The target is an AsnC/Lrp ligand-binding domain from a transcription regulator of an unclassified Candidatus Bathyarchaeota archaeon. The binding site comprises a helix, a neighboring strand and their adjoining loops. The binder is a nanobody, numbered sequentially along its chain rather than by an antibody convention.

Target sequence: MAYVLISAEKGREKELLEELRSNADVKEINEVDGIYDIIVRVEADTAKRLNDTVALGIGRCANIKSTSTLTVNEKV

Starting nanobody: QVQLQESGGGLVAAGGSLRLSCAASGNTDSIAFIGWYRQAPGKERELVASINSYGGADYADSVKGRFTISRDNAKNTVYLAMASLKPEDTAVYYCAARVWDISGRTYRLSDEYNYWGQGTQVTVSS

Structure prediction before any mutation:
Amino acid sequence: MAYVLISAEKGREKELLEELRSNADVKEINEVDGIYDIIVRVEADTAKRLNDTVALGIGRCANIKSTSTLTVNEKV
Amino acid sequence: QVQLQESGGGLVAAGGSLRLSCAASGNTDSIAFIGWYRQAPGKERELVASINSYGGADYADSVKGRFTISRDNAKNTVYLAMASLKPEDTAVYYCAARVWDISGRTYRLSDEYNYWGQGTQVTVSS
Repeated sequence: MAYVLISAEKGREKELLEELRSNADVKEINEVDGIYDIIVRVEADTAKRLNDTVALGIGRCANIKSTSTLTVNEKV
Repeated sequence: QVQLQESGGGLVAAGGSLRLSCAASGNTDSIAFIGWYRQAPGKERELVASINSYGGADYADSVKGRFTISRDNAKNTVYLAMASLKPEDTAVYYCAARVWDISGRTYRLSDEYNYWGQGTQVTVSS
């Protein structure tokens, strides 16, 4: 799984939220305060599908200013 | 809460066509996906097609090329156009929804389809 930290285009936060809610691999969305506007949790059954979700599903959203992706490491 | 109502079922000859409708009401803003399931007598319910809020569709292999799922956002209605129908397509067809659980500023997608219609019978005669 991965967490994607997202900054939205100014004034486009609601549109971005709607785009994210339509993606089946997005399992949780949190609206947050700070330098990012939204944190999403994404899950996929393979690393390839996970990368495709981040790059194609999320990264192609029209209302994104920037993203930072944190992949969950299985190591303790 | 979300309510779903199917319509458009009936009796049709093999090779024929039907269009099913699924009208959604209630808290429709929470809907992430609408799916069509079918259940033939003595069989388990199976997913036939699903559609997301962008119009992206997915199909079971058994219906690809014959069935088309679509949506009309203005009517909160999802359609299943069924063509080249076979006796094997005979079943009760159910509309179902997966929804976001929205709590304050947190949105969690349900693991399963949680809301179901009553079903509509489709019978394909040979």

The target's helix spans Leu17 to Ser22 at this site, and its strand runs from Lys27 to Glu31. The nanobody's CDR1 and CDR2 meet the helix and the following loop, while CDR3 pairs with the strand and reaches across to the helix. However plausible they seem, all structures and binding effects here are computed, not measured. The starting nanobody serves as the first lead.

## Variant 1: positions 102 and 106

Phenylalanine in place of Ile102 and valine in place of Thr106, both in CDR3, are predicted to impair binding severely. In the lead, Ile102 only grazes the target's Arg21, while Thr106 rests against Glu28 and hydrogen-bonds to Asn30. Valine cannot make that bond, and phenylalanine adds bulk, but the variant has no reliable modelled pose and neither mutation can be singled out. Both are dropped.

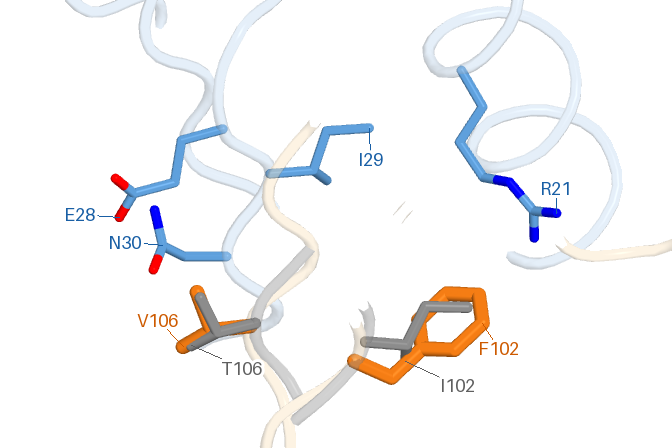
Valine in place of Thr106 and phenylalanine in place of Ile102 near Arg21, Glu28 and Asn30, with old side chains gray, new ones orange and target residues blue. In every panel, a dashed line is a polar contact in that particular model; the discussion ignores those that don't recur across predictions.

## Variant 2: position 108

With threonine in place of Arg108 in CDR3, predicted binding is essentially unchanged. Arginine lies against the target's Glu28 and forms a salt bridge with it, whereas threonine merely brushes Lys27 and Glu28. The binder's Thr106 also loses its packing against Glu28. The salt bridge appears to contribute little, as is common where water competes for the charges. The lead stands.

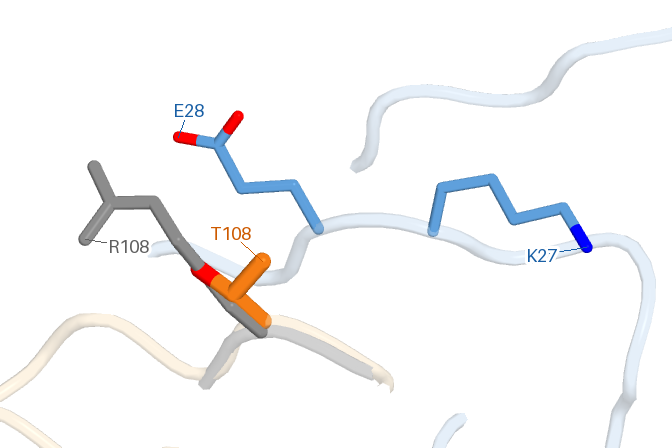
Threonine in place of Arg108, beside the target's Lys27 and Glu28.

## Variant 3: positions 30 and 100

This variant carries tryptophan in place of Ser30 in CDR1 and glutamate in place of Trp100 in CDR3, and is predicted to impair binding. Ser30 hardly reaches the target, and its replacement finds no lasting contact. Trp100 covers the target's Arg21, Val26, Lys27 and Ile29 and hydrogen-bonds to the Arg21 backbone. Glutamate touches only Arg21, though it gains a salt bridge there. Backbone-directed bonds from the binder's Asp29 and Arg105 also disappear. Losing the broad indole ring is the likeliest cause, although it is not tested alone. Neither mutation is kept.

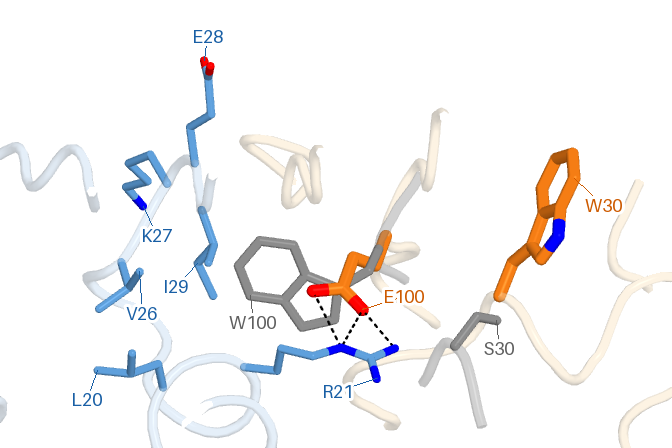
Glutamate in place of Trp100 and tryptophan in place of Ser30, with the target's Arg21, Val26, Lys27 and Ile29.

## Variant 4: position 53

Arginine in place of Ser53 in CDR2 is predicted to improve binding. The short serine scarcely touches the target's Ser22, but arginine reaches Glu18 to form a salt bridge and lies along Arg21. These gains seem to outweigh the repulsion between the neighboring arginines. This variant becomes the current lead.

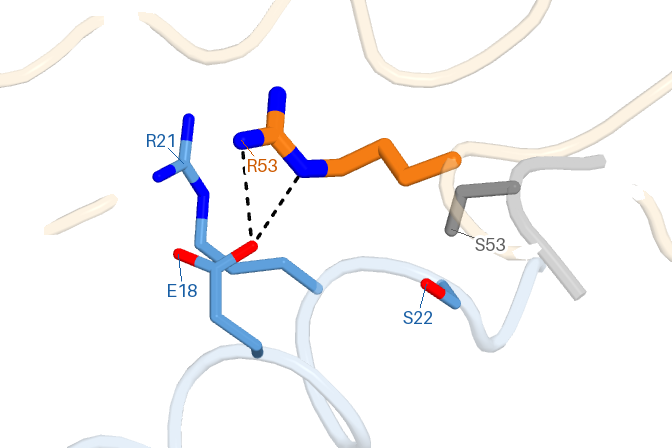
Arginine in place of Ser53, near the target's Glu18, Arg21 and Ser22.

## Variant 5: position 105

Histidine in place of Arg105 in CDR3 leaves predicted binding about the same. Arginine contacts the target's Glu31 and Val32, hydrogen-bonds to their backbones and forms a salt bridge with Asp33. Histidine touches and hydrogen-bonds to Glu31 alone. Both make the same backbone-to-backbone bond with Glu31, which may matter more than the side chain's reach. Arg105 stays.

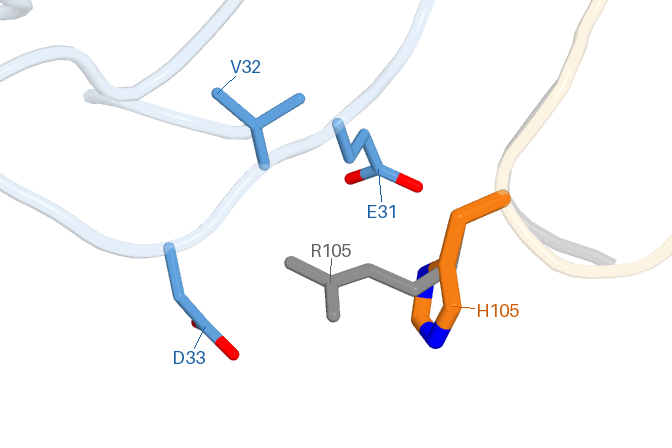
Histidine in place of Arg105, beside the target's Glu31, Val32 and Asp33.

## Variant 6: positions 29 and 109

Tyrosine in place of Asp29 in CDR1, together with glutamate in place of Leu109 in CDR3, is predicted to impair binding greatly. Tyrosine retains the backbone hydrogen bond to the target's Arg21, leans against that residue and adds bonds to it and Glu18. Glutamate, like leucine, touches Lys27 and pairs with its backbone. These contacts do not explain the loss. Placing a charge where leucine sat could be costly, but either mutation may be responsible, and both are discarded.

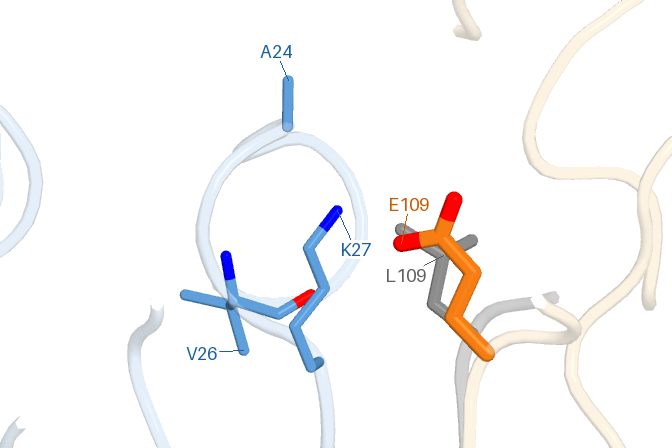
Glutamate in place of Leu109, near the target's Ala24, Val26 and Lys27.

## Variant 7: position 107

Serine in place of Tyr107 in CDR3 is predicted to impair binding. Tyrosine bridges the target's helix and strand, touching Leu17, Arg21, Ile29 and Glu31. Serine keeps the backbone pairing with Ile29 and hydrogen-bonds to Arg21, but gives up the ring's packing. Elsewhere, the binder's Tyr54 gains a bond to the Glu18 backbone and Asp29 loses its bond to Arg21. New hydrogen bonds apparently cannot replace the covered surface, and Tyr107 is retained.

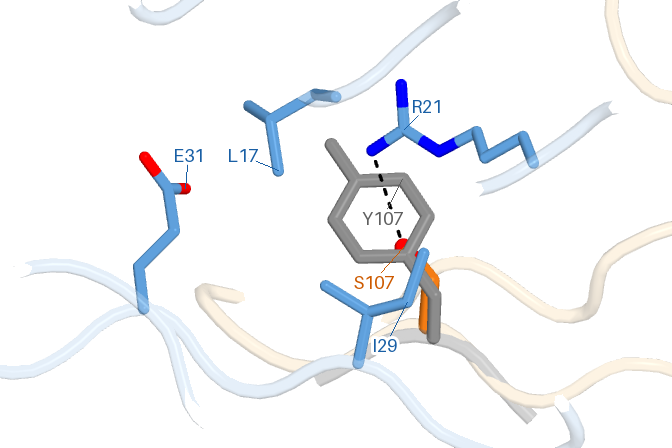
Serine in place of Tyr107, with the target's Leu17, Arg21, Ile29 and Glu31.

## Variant 8: positions 106 and 108

Asparagine in place of Thr106 and isoleucine in place of Arg108, both in CDR3, are predicted to improve binding. Threonine hydrogen-bonds only to the target's Asn30, while the asparagine amide engages Glu28 as well. Isoleucine gives up the salt bridge but still rests on Glu28, and the binder's Tyr107 gains a hydrogen bond to Glu31. Branched residues such as isoleucine suit extended backbones, which may help here, though the credit cannot be divided between the mutations. Both enter the current lead.

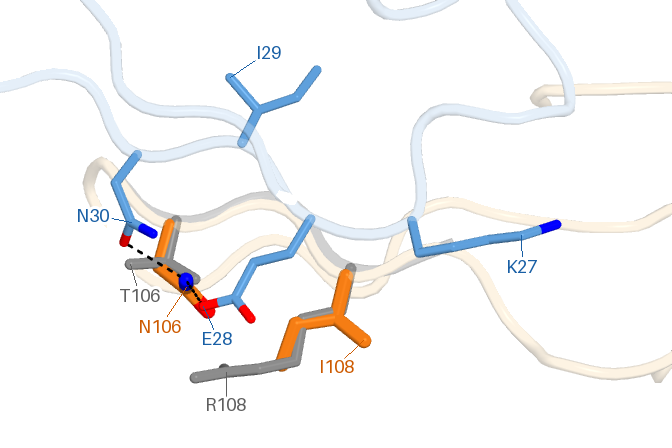
Asparagine in place of Thr106 and isoleucine in place of Arg108, along the target's Lys27 to Asn30.

## Variant 9: position 53

Serine in place of Arg53 restores the original CDR2 residue and is predicted to impair binding. The salt bridge to the target's Glu18 and the packing along Arg21 vanish, leaving a faint touch on Ser22. This mirrors variant 4 and suggests that arginine's benefit persists alongside the CDR3 mutations. Arg53 remains.

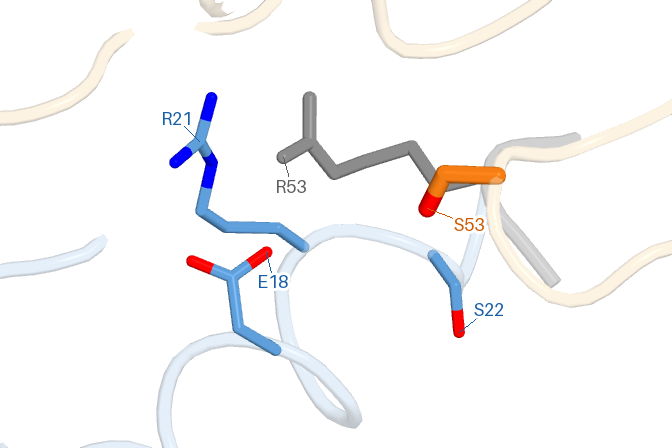
Serine in place of Arg53, near the target's Glu18, Arg21 and Ser22.

## Variant 10: positions 54 and 107

Combining asparagine in place of Tyr54 in CDR2 with tryptophan in place of Tyr107 in CDR3 is predicted to impair binding sharply. Tyr54 lies across the target's Glu18, Glu19 and Ser22 and bonds to the Glu19 backbone, whereas asparagine reaches only Ser22. Tryptophan holds on to Arg21 and Ile29 but loses Leu17 and Glu31, so the larger ring covers less of the site. Either loss could contribute, and the current lead is unchanged.

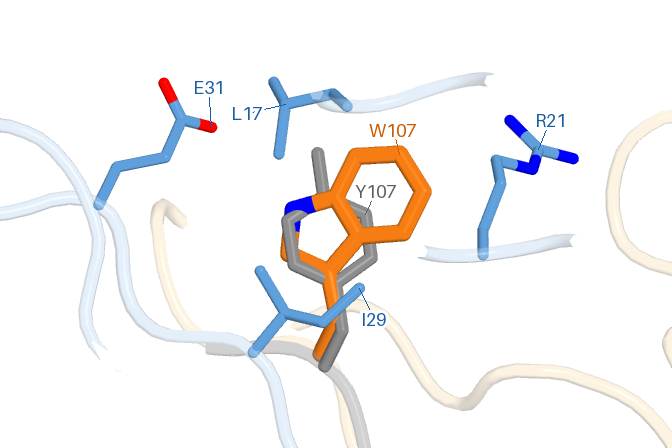
Tryptophan in place of Tyr107, with the target's Leu17, Arg21, Ile29 and Glu31.

## Variant 11: position 54

With leucine in place of Tyr54 in CDR2, the change is predicted to improve binding. Leucine covers the same target residues, Glu18, Glu19 and Ser22, without tyrosine's bond to the Glu19 backbone. The binder's Asn52 now also settles against Ser22. A compact nonpolar side chain may fit this helix surface more closely, since even glutamates offer methylene groups for packing. Leu54 joins the current lead.

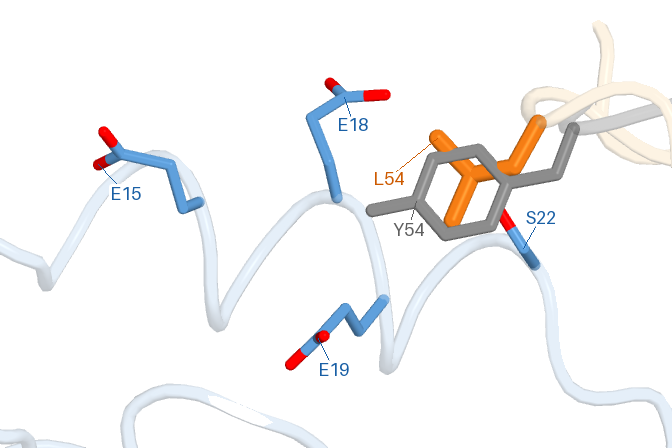
Leucine in place of Tyr54, near the target's Glu15, Glu18, Glu19 and Ser22.

## Variant 12: position 109

Tyrosine in place of Leu109 in CDR3 is predicted to impair binding. Both residues touch the target's Lys27 and pair with its backbone, but only leucine also contacts Ala24. The binder's Tyr107 loses its bond to Glu31 as well. The rigid ring probably fits less well beside the target's loop, and Leu109 is kept.

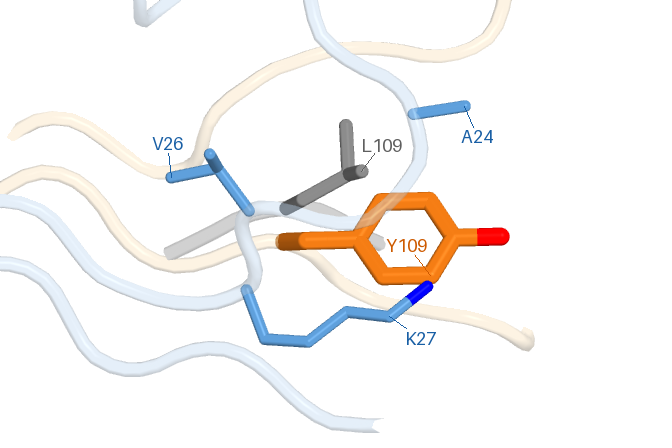
Tyrosine in place of Leu109, near the target's Ala24, Val26 and Lys27.

## Variant 13: position 105

Glycine in place of Arg105 in CDR3 makes no clear difference to predicted binding. All of arginine's side-chain contacts go, including the salt bridge to the target's Asp33, and so does the bond from the binder's Tyr107 to Glu31. The backbone pairing with Glu31 survives. As with histidine, the main chain seems to do the useful work at this position. The current lead keeps its arginine.

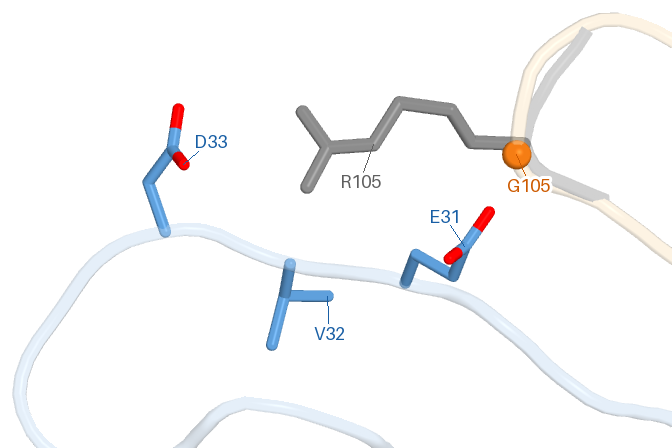
Glycine in place of Arg105, beside the target's Glu31, Val32 and Asp33.

## Variant 14: positions 54 and 105

Asparagine in place of Leu54 in CDR2 and tyrosine in place of Arg105 in CDR3 are together predicted to impair binding. Asparagine touches and hydrogen-bonds to the target's Ser22 but abandons Glu18 and Glu19. Tyrosine keeps the backbone pairing and packing at Glu31 while losing Val32 and Asp33. Because position 105 tolerates histidine and glycine, suspicion falls on Asn54, although a penalty from tyrosine cannot be excluded. Neither is carried forward.

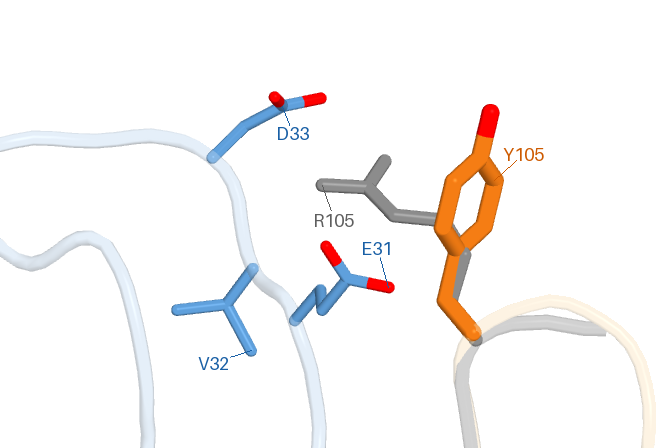
Tyrosine in place of Arg105, beside the target's Glu31, Val32 and Asp33.

## Variant 15: position 106

Predicted binding holds roughly steady with leucine in place of Asn106 in CDR3. Leucine trades hydrogen bonds to the target's Glu28 and Asn30 for packing against the same residues. The binder's Ile108 loses contact with Glu28, and Tyr107 loses its bond to Glu31. Position 106 therefore seems not to require a polar side chain, so the missing hydrogen bond is an unlikely sole explanation for variant 1. Asn106 stays.

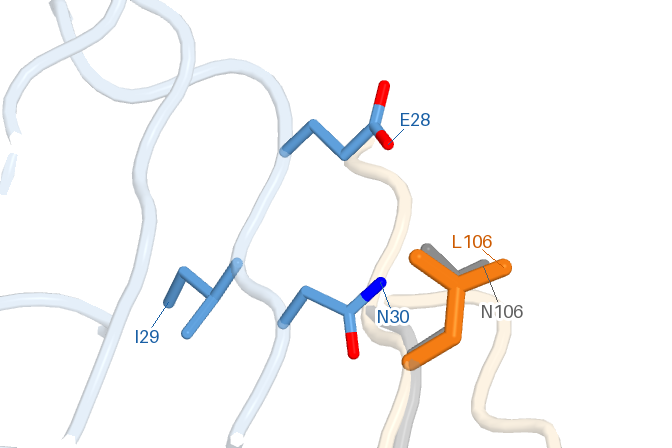
Leucine in place of Asn106, beside the target's Glu28, Ile29 and Asn30.

## Variant 16: position 107

Serine in place of Tyr107 in CDR3, now tested in the current lead, is predicted to impair binding severely. The ring's contacts with the target's Leu17, Arg21, Ile29 and Glu31 disappear, leaving only the backbone pairing with Ile29. The binder's Asn106 gains packing against Asn30, but Asp29 loses its backbone bond and salt bridge to Arg21. Asp29 is also disturbed in variant 7, suggesting that the ring helps position Arg21 for other partners. The mutation is rejected.

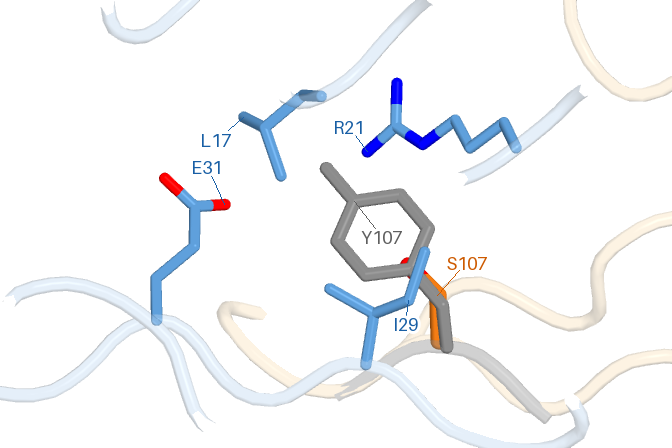
Serine in place of Tyr107, near the target's Leu17, Arg21, Ile29 and Glu31.

## The resulting design

The best design is variant 11, which carries Arg53, Leu54, Asn106 and Ile108. Its interface is modelled with confidence, and it is predicted to bind far better than the starting nanobody.

Final nanobody: QVQLQESGGGLVAAGGSLRLSCAASGNTDSIAFIGWYRQAPGKERELVASINRLGGADYADSVKGRFTISRDNAKNTVYLAMASLKPEDTAVYYCAARVWDISGRNYILSDEYNYWGQGTQVTVSS

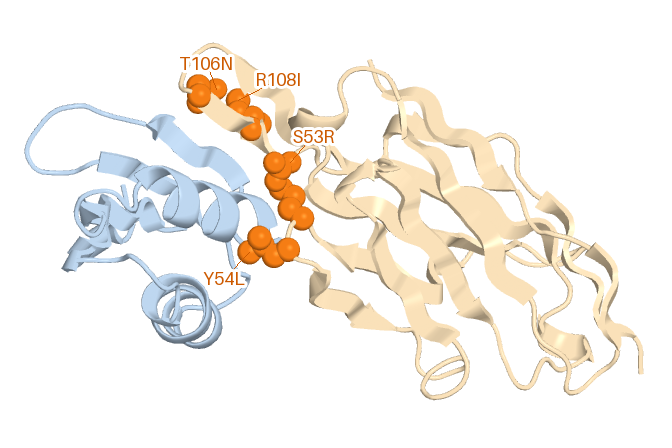
The final complex, with the target pale blue, the binder pale orange and side chains that differ from the start as orange spheres.

## What the target wants from a binder

The predictions favor a CDR3 that pairs its backbone with the target's Glu31, Ile29 and Lys27 through binder positions 105, 107 and 109, while aromatic rings cover the surface between strand and helix. Tyr107 has the clearest support, with Trp100 a probable partner, and leucine is preferred at 109. In CDR2, the predictions favor a long, positive arginine at 53 to reach the target's Glu18, and a compact, nonpolar leucine at 54 against the helix.

Positions 105, 106 and 108 appear more permissive. Asn106 and Ile108 are favored as a pair, and the salt bridges from positions 105 and 108 seem dispensable. The predictions argue most directly against serine at 53 or 107 and tyrosine at 109. Glutamate at 100 or 109, asparagine at 54 and tryptophan at 107 are also suspect, though each appears only alongside another mutation. Above all, they discourage giving up well-fitted packing between helix and strand for an extra polar contact.